Biochemist: How does an antibody grip a surface where charged side chains, small nonpolar groups and exposed backbone lie side by side? That is the problem at this site of helices and loops on cytochrome c' from Magnetospirillum molischianum.

The target is: QQSKPEDLLKLRQGLMQTLKSQWVPIAGFAAGKADLPADAAQRAENMAMVAKLAPIGWAKGTEALPNGETKPEAFGSKSAEFLEGWKALATESTKLAAAAKAGPDALKAQAAATGKVCKACHEEFKQD

The starting antibody Fv is: VH: EVTLKESGPALVKPTQTLTLTCTFSGFSISTSGLAVGWIRQPPGKALEWLANIGSNDEKYYNPSLKNRLTISKDTSKNQVVLTMTNMDPVDTATYYCARATTDFDTVWGQGTMVTVSS VL: DIQMTQSPSSLSASVGDRVTITCLASEDILFGLAWYQQKPGKAPKLLIYAADNLQSGVPSRFSGSGSGTDYTLTISSLQPEDFATYYCQQEYEAPFTFGGGTKVEIK

Structure prediction before any mutation:
Amino acid sequence: QQSKPEDLLKLRQGLMQTLKSQWVPIAGFAAGKADLPADAAQRAENMAMVAKLAPIGWAKGTEALPNGETKPEAFGSKSAEFLEGWKALATESTKLAAAAKAGPDALKAQAAATGKVCKACHEEFKQD
Amino acid sequence: EVTLKESGPALVKPTQTLTLTCTFSGFSISTSGLAVGWIRQPPGKALEWLANIGSNDEKYYNPSLKNRLTISKDTSKNQVVLTMTNMDPVDTATYYCARATTDFDTVWGQGTMVTVSS
Amino acid sequence: DIQMTQSPSSLSASVGDRVTITCLASEDILFGLAWYQQKPGKAPKLLIYAADNLQSGVPSRFSGSGSGTDYTLTISSLQPEDFATYYCQQEYEAPFTFGGGTKVEIK
């Protein structure tokens, strides 16, 4: 059963909002904004799950949708690199969950690594 | 209800040390996911973050001021204290304390004006 | 340090107008952005956290958007009580720097 293109855009946007909601408190702790959230490990596990689901939201045929924020290269000439970015995020988020269970210092270090993956994907594929 | 109130001197002479106390209620600094910090605003100018302290006593300072700032807490008194050494007229500002959470529910005190002049 | 460039520095608009204020971060801040409203003589009031989450008690005419380095505060229908100065703040990396502010004046 194939989803309509506009439903896929909503899924894409929902996946990004979910990812943001899990990431931002962990990033805030790592930066010194606030103390460690009690559910940090669960949030990191949620990030890993979202990263594994994310390719669904960028299915072929959604390149030209209104309000698309992803560069066309992600669907074509650099589609393998785009998918590897999501796989990298899933990997780093899994490590982030383990680091959250290990303690605050481990979590800070892994948050820096996970943030770099987020930044790299935005730099390469996010349209203004 | 979460409240924070700043206290300290309204007037400080150049080179003196400023000590500001943030007294708060409605939360404990020992609660996971919370931090208390200080922000200042010179008259007519933008806000500048100074320091934060968390429940695990982890401290963060604005690097431009780190050699002048010390932040500490007294959990039993619900207080956070900021000390700033070697005050100068350019440090004249309203000083705010604020509580931040990991859900970014930030609450500010009303601020206290500190004037640095001879 | 992450620099926050806020624009415009001031604007005049009529009641009912749509108002847009932007902040540009010198590097990706991964949604770690807050918007504050400040009226003369008062402490800043949080409007938007995590780029697009509306703080409890803030009217729905306020909204935030953006990601990466580019963030926007929108007031969909300006009201007389919205006369204030607005600040963005990045909360991704200490020092948690603020934009220079946008003064909103009603015509």
């Amino acid at each position: 059963q194939q989803s309509k293109p506009e439903d896929l855009l909503k899924l894409r946007q929902g996946l990004m909002q979910t990812l943001k909601s899990q990431w931002v408190p962990i990033a805030g702790f790592a930066a010194g904004k606030a103390d460690l959230p009690a559910d940090a490990a669960q949030r990191a596990e949620n990030m890993a799950m979202v990263a594994k689901l994310a390719p669904i939201g960028w299915a072929k045929g959604t390149e030209a949708l209104p309000n698309g924020e992803t560069k066309p290269e992600a669907f074509g000439s650099k589609s393998a690199e785009f998918l590897e970015g999501w796989k990298a995020l899933a990997t780093e988020s899994t490590k982030l969950a383990a680091a959250a269970k290990a303690g605050p210092d481990a979590l800070k270090a892994q948050a820096a690594a996970t943030g770099k993956v987020c930044k790299a994907c935005h730099e390469e594929f996010k349209q203004d | 209800e979460v409240t924070l109130k700043e206290s300290g001197p309204a007037l400080v002479k150049p080179t003196q040390t400023l000590t500001l106390t943030c007294t708060f209620s409605g939360f404990s600094i020992s609660t996971s996911g919370l931090a208390v910090g200080w922000i200042r605003q010179p008259p007519g100018k933008a806000l500048e973050w100074l320091a934060n302290i968390g429940s695990n006593d982890e401290k963060y300072y604005n690097p431009s001021l780190k050699n002048r700032l010390t932040i500490s807490k007294d959990t039993s008194k619900n207080q956070v204290v900021l000390t700033m050494t070697n005050m100068d007229p350019v440090d004249t500002a309203t000083y705010y304390c604020a509580r931040a959470t990991t859900d970014f529910d930030t609450v500010w005190g009303q601020g206290t004006m500190v004037t640095v002049s001879s | 340090d992450i620099q926050m460039t806020q624009s415009p520095s001031s604007l005049s608009a009529s009641v009912g107008d749509r108002v847009t204020i932007t902040c540009l971060a010198s590097e990706d801040i991964l949604f770690g952005l807050a918007w504050y409203q400040q009226k003369p003589g008062k402490a800043p009031k949080l409007l938007i956290y995590a780029a697009d989450n509306l703080q409890s008690g803030v009217p729905s005419r306020f909204s935030g958007s953006g990601s990466g380095t580019d963030y926007t505060l929108t007031i969909s229908s300006l009201q007389p009580e919205d006369f204030a100065t607005y600040y963005c703040q990045q909360e991704y990396e200490a020092p948690f720097t603020f934009g220079g502010g946008t003064k909103v004046e009603i015509k």

Structural biologist: The structures and outcomes here are computed predictions, and real binding may differ. H: and L: mark the binder's heavy and light chains, each numbered sequentially; unprefixed residues are the target's. Each candidate is compared with the baseline, the best design so far.

Biochemist: In CDR-H1, H:Leu34 makes a backbone hydrogen bond with Asp35. Would H:Leu34 to Asn help or hurt?

Structural biologist: Neither, by prediction, so the baseline stays. Asn only grazes Asp35, which suggests that this hydrogen bond is dispensable.

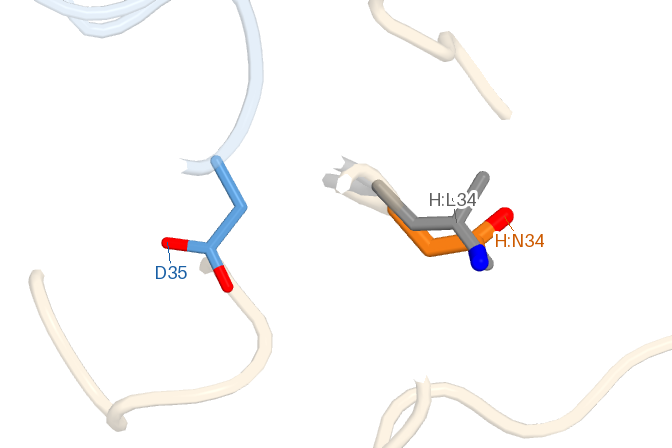
H:Leu34 to Asn beside Asp35, with the old side chain gray, the new one orange and target residues blue. Here and below, any dashes link polar atoms that lie close in one sampled model; the description keeps to bonds found in a majority of the models.

Biochemist: H:Gly54 in CDR-H2 has no steady contact. Does H:Gly54 to Leu make a better binder?

Structural biologist: Yes, a far better one in the prediction, and it becomes the baseline. Leu rests against Phe29 and Gly32, probably burying surface that glycine leaves uncovered.

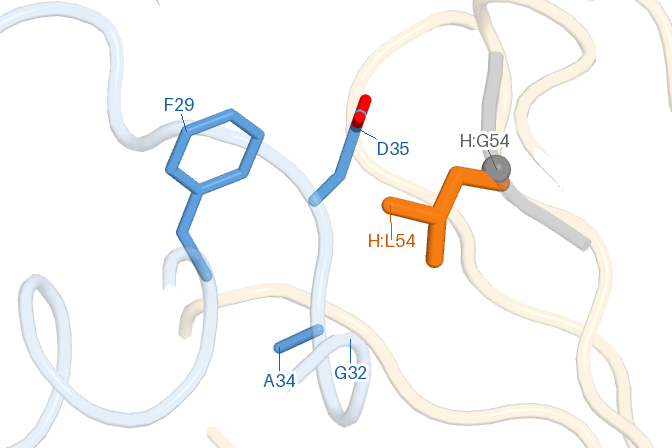
H:Gly54 to Leu, with Phe29 and Gly32.

Biochemist: L:Phe31 in CDR-L1 lies against Lys20. How does L:Phe31 to Gln rank against the baseline?

Structural biologist: They look equivalent in the model, and Phe stays. Gln only brushes Lys20 and Lys126, so the ring's packing seems to add little.

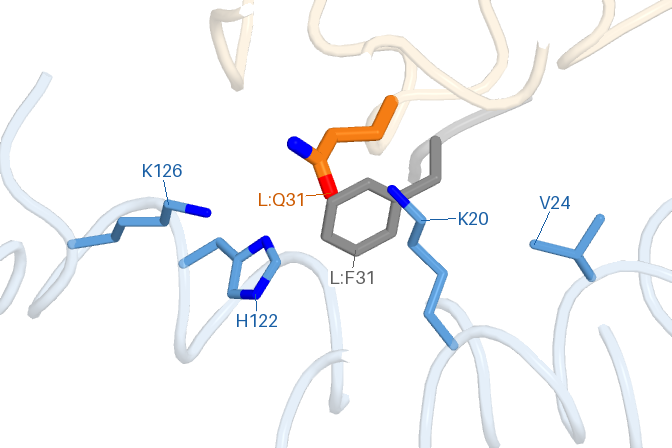
L:Phe31 to Gln, with Lys20 and Lys126.

Biochemist: L:Glu93 in CDR-L3 hardly reaches Ala31. Does L:Glu93 to Phe strengthen binding?

Structural biologist: No, predicted binding gets much weaker, so Glu stays. Phe hardly reaches Ala31 either. Some heavy-chain hydrogen bonds rearrange, but the contacts don't explain so large a loss.

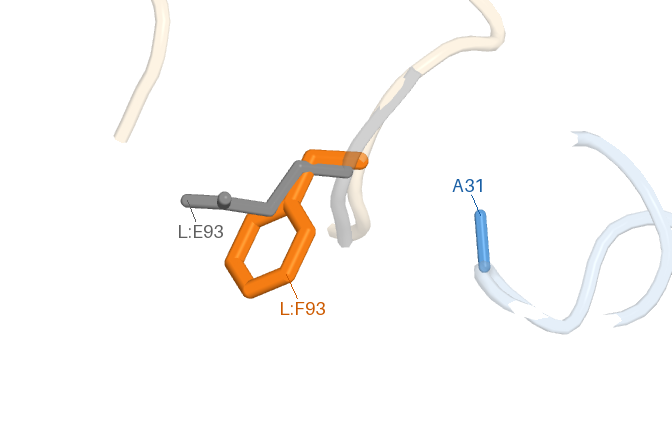
L:Glu93 to Phe beside Ala31.

Biochemist: H:Ala35 in CDR-H1 sits against Ala34. What does H:Ala35 to Val mean for binding?

Structural biologist: Essentially unaltered binding is expected, and the edit is set aside. Val meets the same Ala34, apparently fitting without gaining a partner.

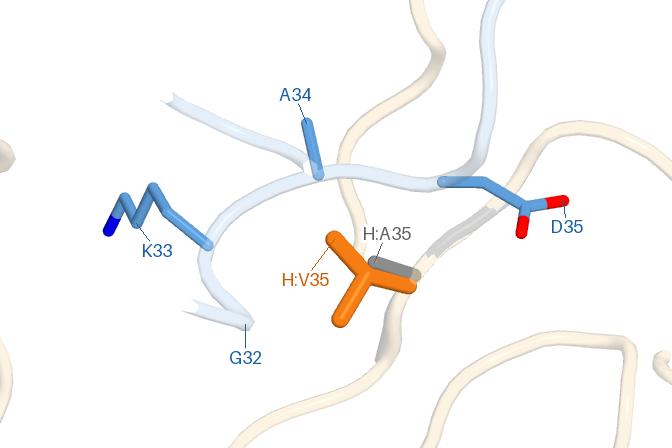
H:Ala35 to Val beside the target loop from Gly32 to Asp35.

Biochemist: In CDR-H3, H:Thr102 touches Asp35 and Pro37, and H:Phe104 touches Val24 and Pro25. L:Glu91 in CDR-L3 forms a salt bridge with Lys33. Would combining H:Thr102 to Tyr, H:Phe104 to Met and L:Glu91 to Pro help or hurt?

Structural biologist: Hurt, according to the model, so none is kept. Tyr reaches more residues and hydrogen bonds to the Asp35 backbone, but Met makes little contact and Pro gives up the salt bridge. Those losses may outweigh the gain, though no single edit can be blamed.

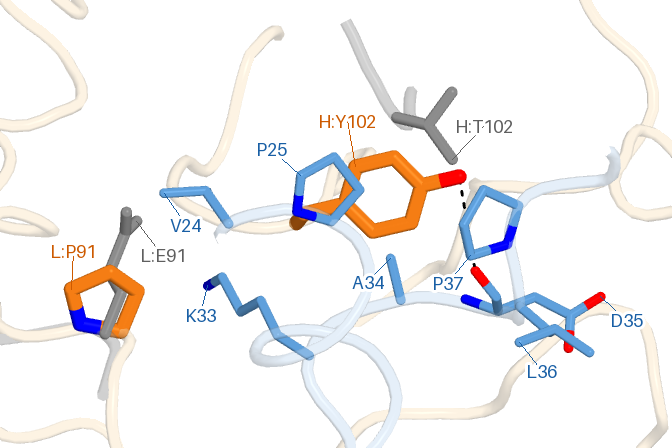
H:Thr102 to Tyr and L:Glu91 to Pro near Lys33, Asp35 and Pro37, with the old binder laid onto the new pose.

Biochemist: L:Gly32 in CDR-L1 has no consistent partner. Does L:Gly32 to Leu improve the binder?

Structural biologist: Yes, it is predicted to, and this becomes the baseline. Leu settles against Val24 and Ala27, probably covering a nonpolar patch on the helix.

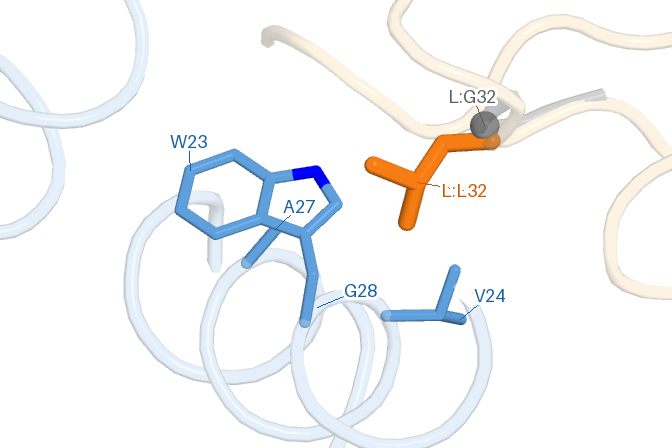
L:Gly32 to Leu, with Val24 and Ala27.

Biochemist: L:Glu91 still pairs with Lys33. Which binds more strongly, L:Glu91 to Gln or the baseline?

Structural biologist: Neither, as modelled, so Glu remains. Gln loses the salt bridge but still lies along Lys33, suggesting that the charge is not essential.

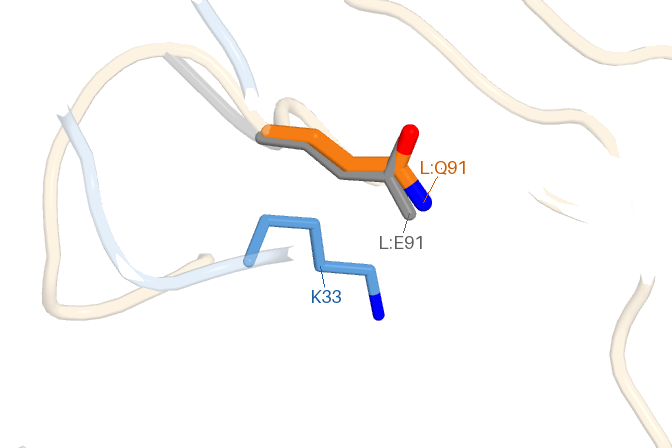
L:Glu91 to Gln beside Lys33.

Biochemist: H:Ala35 touches Ala34, L:Asn53 in CDR-L2 hydrogen bonds to Lys20, and L:Phe96 in CDR-L3 covers Ala31 through Lys33. Do H:Ala35 to Gly, L:Asn53 to Ser and L:Phe96 to Gln together strengthen binding?

Structural biologist: No, computed binding weakens, and the baseline holds. Gly and Ser make only glancing contacts, while Gln trades the ring's packing for a hydrogen bond to the Ala31 backbone. Reduced contact is a plausible cause, but the edits can't be separated.

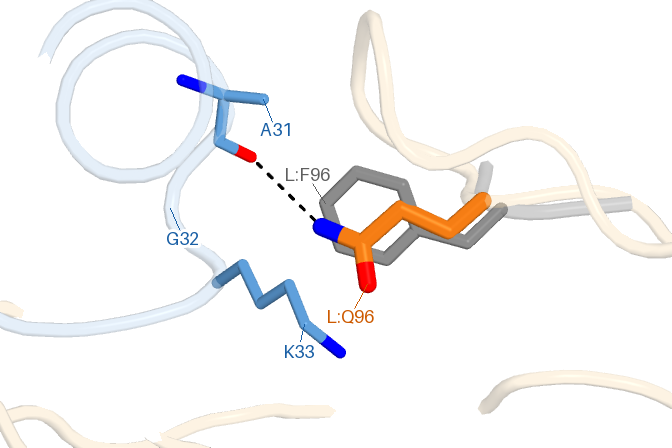
L:Phe96 to Gln, with Ala31, Gly32 and Lys33.

Biochemist: H:Ser32 in CDR-H1 skims Asp35, H:Ala35 meets Ala34, and H:Phe104 meets Val24. What follows from H:Ser32 to Pro, H:Ala35 to Val and H:Phe104 to Glu together?

Structural biologist: About the same predicted binding, so none carries forward. Pro still skims Asp35, Val spans Lys33 through Asp35, and Glu forms a salt bridge with Lys33. H:Leu54 loses Phe29, so gains and losses may cancel.

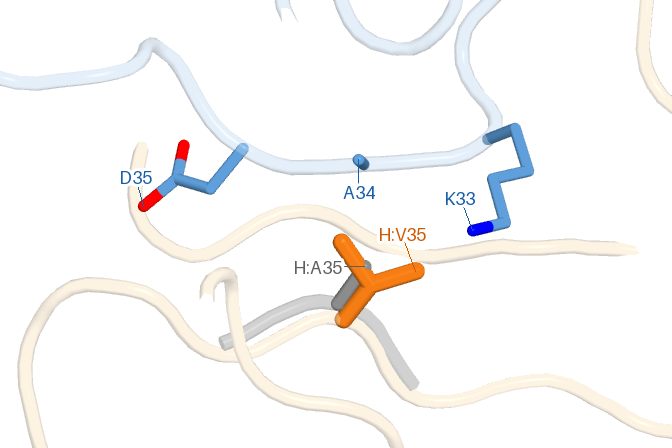
H:Ala35 to Val, with Lys33, Ala34 and Asp35.

Biochemist: H:Ala35 contacts Ala34, H:Thr102 contacts Asp35, and L:Phe96 covers Ala31 through Lys33. Would H:Ala35 to Val, H:Thr102 to Val and L:Phe96 to Leu together help or hurt?

Structural biologist: Help, the prediction says, and all three enter the baseline. H:Val35 spans Lys33 through Asp35, H:Val102 keeps Asp35, and L:Leu96 keeps Lys33. Hydrogen bonds appear from H:Thr106 to Lys33 and from the H:Leu34 and H:Ser55 backbones to Asp35. The set may seat the target loop more snugly, with no edit earning separate credit.

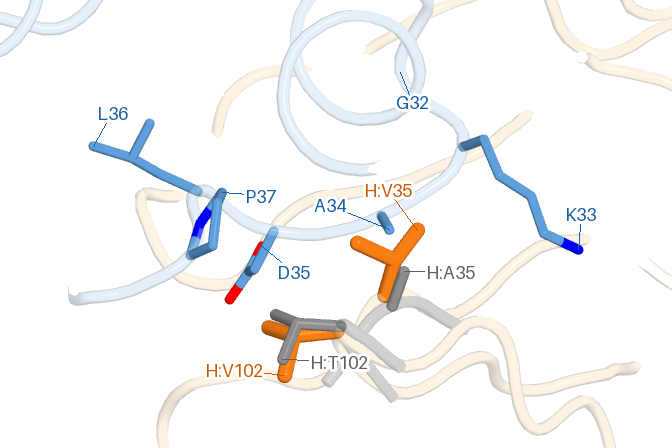
H:Ala35 to Val and H:Thr102 to Val along the target loop from Gly32 to Pro37.

Biochemist: L:Asp28 in CDR-L1 hydrogen bonds to His122 and, through backbone, to Lys119. Does L:Asp28 to Tyr make a better binder?

Structural biologist: No, a worse one in the model, so Asp stays. Tyr leans on Lys119, His122 and Glu123, which apparently cannot make up for the lost hydrogen bonds.

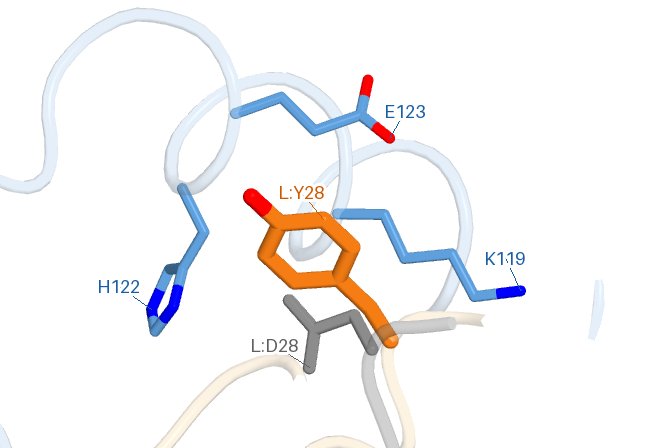
L:Asp28 to Tyr, with Lys119, His122 and Glu123.

Biochemist: H:Phe104 now touches Val24, Gly28, Lys33 and Ala34. How does H:Phe104 to Met rank against the baseline?

Structural biologist: Their predicted binding looks equivalent, and Phe remains. Met retains only Lys33, so the ring's broad contact seems unnecessary.

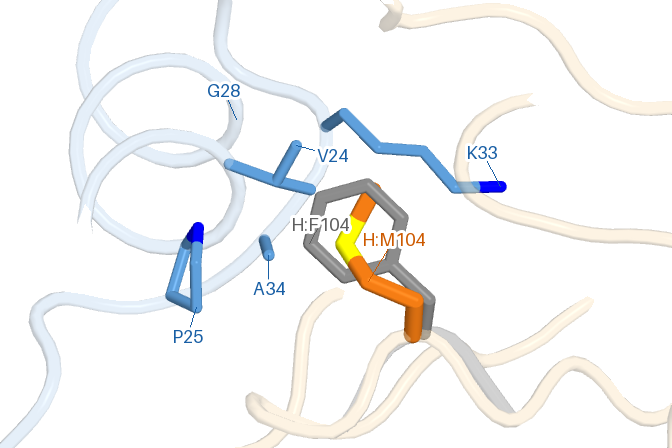
H:Phe104 to Met, with Val24, Gly28, Lys33 and Ala34.

Biochemist: L:Leu32 rests on Val24 and Ala27. Does L:Leu32 to Phe strengthen binding?

Structural biologist: No, modelled binding gets far weaker, so Leu stays. Phe keeps both partners and adds Trp23, but the heavy chain loses contacts with Lys33, Ala34 and Asp35. The rigid ring may be too bulky, shifting the fit elsewhere.

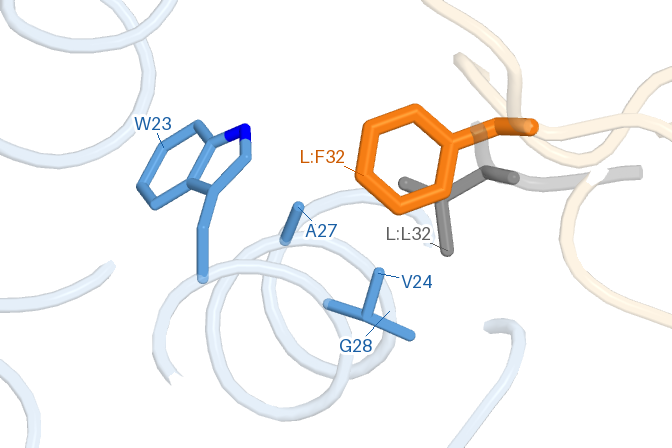
L:Leu32 to Phe, with Trp23, Val24 and Ala27.

Biochemist: H:Phe104 still lies against both helix and loop. What is the consequence of H:Phe104 to Asp?

Structural biologist: Binding is expected to be much the same, and the baseline stands. Asp exchanges that packing for a salt bridge with Lys33. Taken with Met, this suggests a tolerant position.

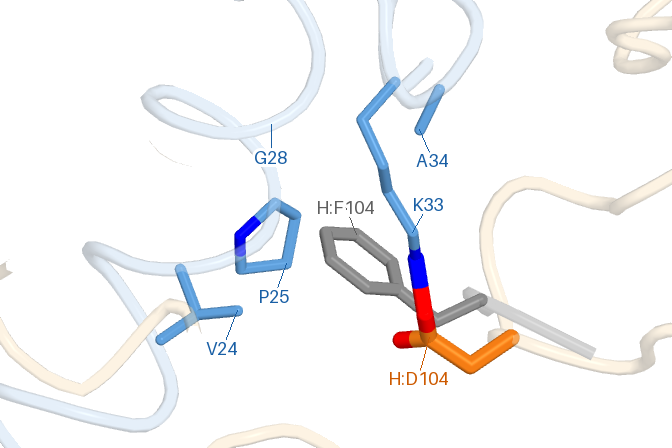
H:Phe104 to Asp, with Val24, Gly28, Lys33 and Ala34.

Biochemist: H:Val102 sits against Asp35. Would H:Val102 to Glu help or hurt?

Structural biologist: Neither, really, in the prediction, so Val stays. Glu only brushes Pro25, Ala34, Pro37 and Ala38, implying that close packing here matters little.

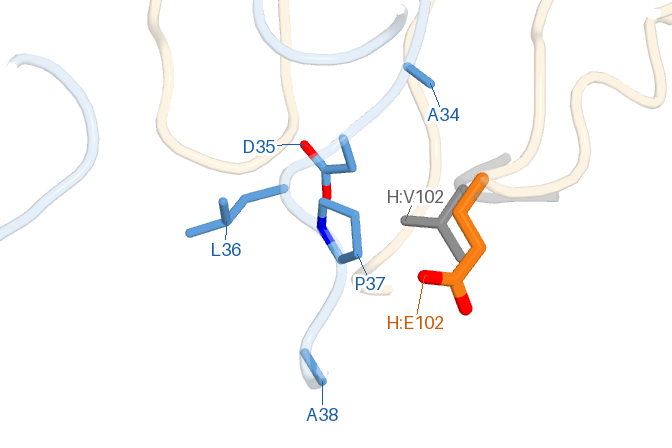
H:Val102 to Glu beside target residues Ala34 through Ala38.

Biochemist: H:Val35 lies against Lys33, Ala34 and Asp35. Does H:Val35 to Arg improve the binder?

Structural biologist: No, it is predicted to be far worse, and Val remains. Arg hydrogen bonds to the Lys33 backbone but brings its positive charge close to that lysine. Repulsion and crowding are the likely costs.

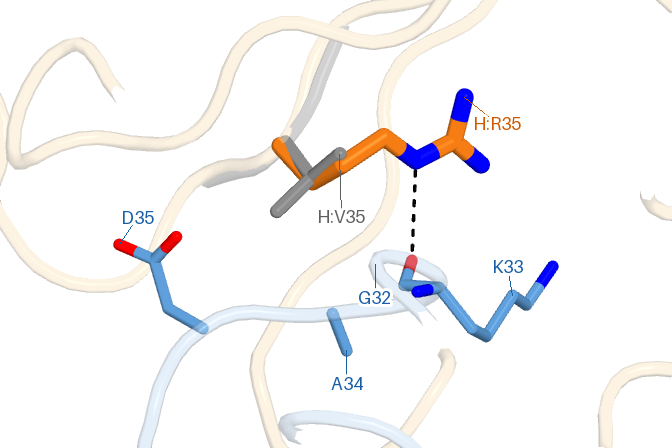
H:Val35 to Arg, with Lys33, Ala34 and Asp35.

Biochemist: Which design comes out best overall?

Structural biologist: The one carrying H:Val35, H:Leu54, H:Val102, L:Leu32 and L:Leu96, which is predicted to bind far better than the start.

Its sequence is: VH: EVTLKESGPALVKPTQTLTLTCTFSGFSISTSGLVVGWIRQPPGKALEWLANILSNDEKYYNPSLKNRLTISKDTSKNQVVLTMTNMDPVDTATYYCARATVDFDTVWGQGTMVTVSS VL: DIQMTQSPSSLSASVGDRVTITCLASEDILFLLAWYQQKPGKAPKLLIYAADNLQSGVPSRFSGSGSGTDYTLTISSLQPEDFATYYCQQEYEAPLTFGGGTKVEIK

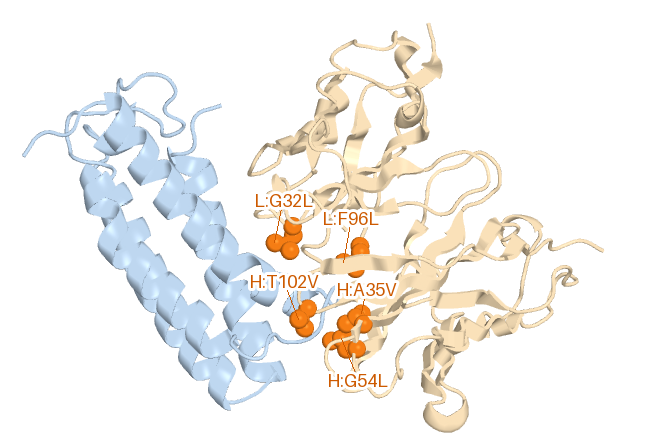
The final complex, with the target pale blue, the binder pale orange and side chains that differ from the start as orange spheres.

Biochemist: What does this target want from a binder?

Structural biologist: The predictions favor leucine where glycine leaves target surface unused: H:Leu54 against Phe29 and Gly32, and L:Leu32 against Val24 and Ala27. Around the loop from Lys33 to Asp35, they favor the aliphatic set of H:Val35, H:Val102 and L:Leu96, supported only as a group. Beside Lys119 and His122, they prefer the small, hydrogen-bonding L:Asp28 to tyrosine.

They tolerate the single edits at H:34, H:102, H:104, L:31 and L:91, so a visible contact need not be an important one. They disfavor arginine at H:35 next to Lys33, phenylalanine at L:32 and, for unclear reasons, phenylalanine at L:93. Overall, they favor side chains whose size and charge suit the spot over those that simply reach more residues.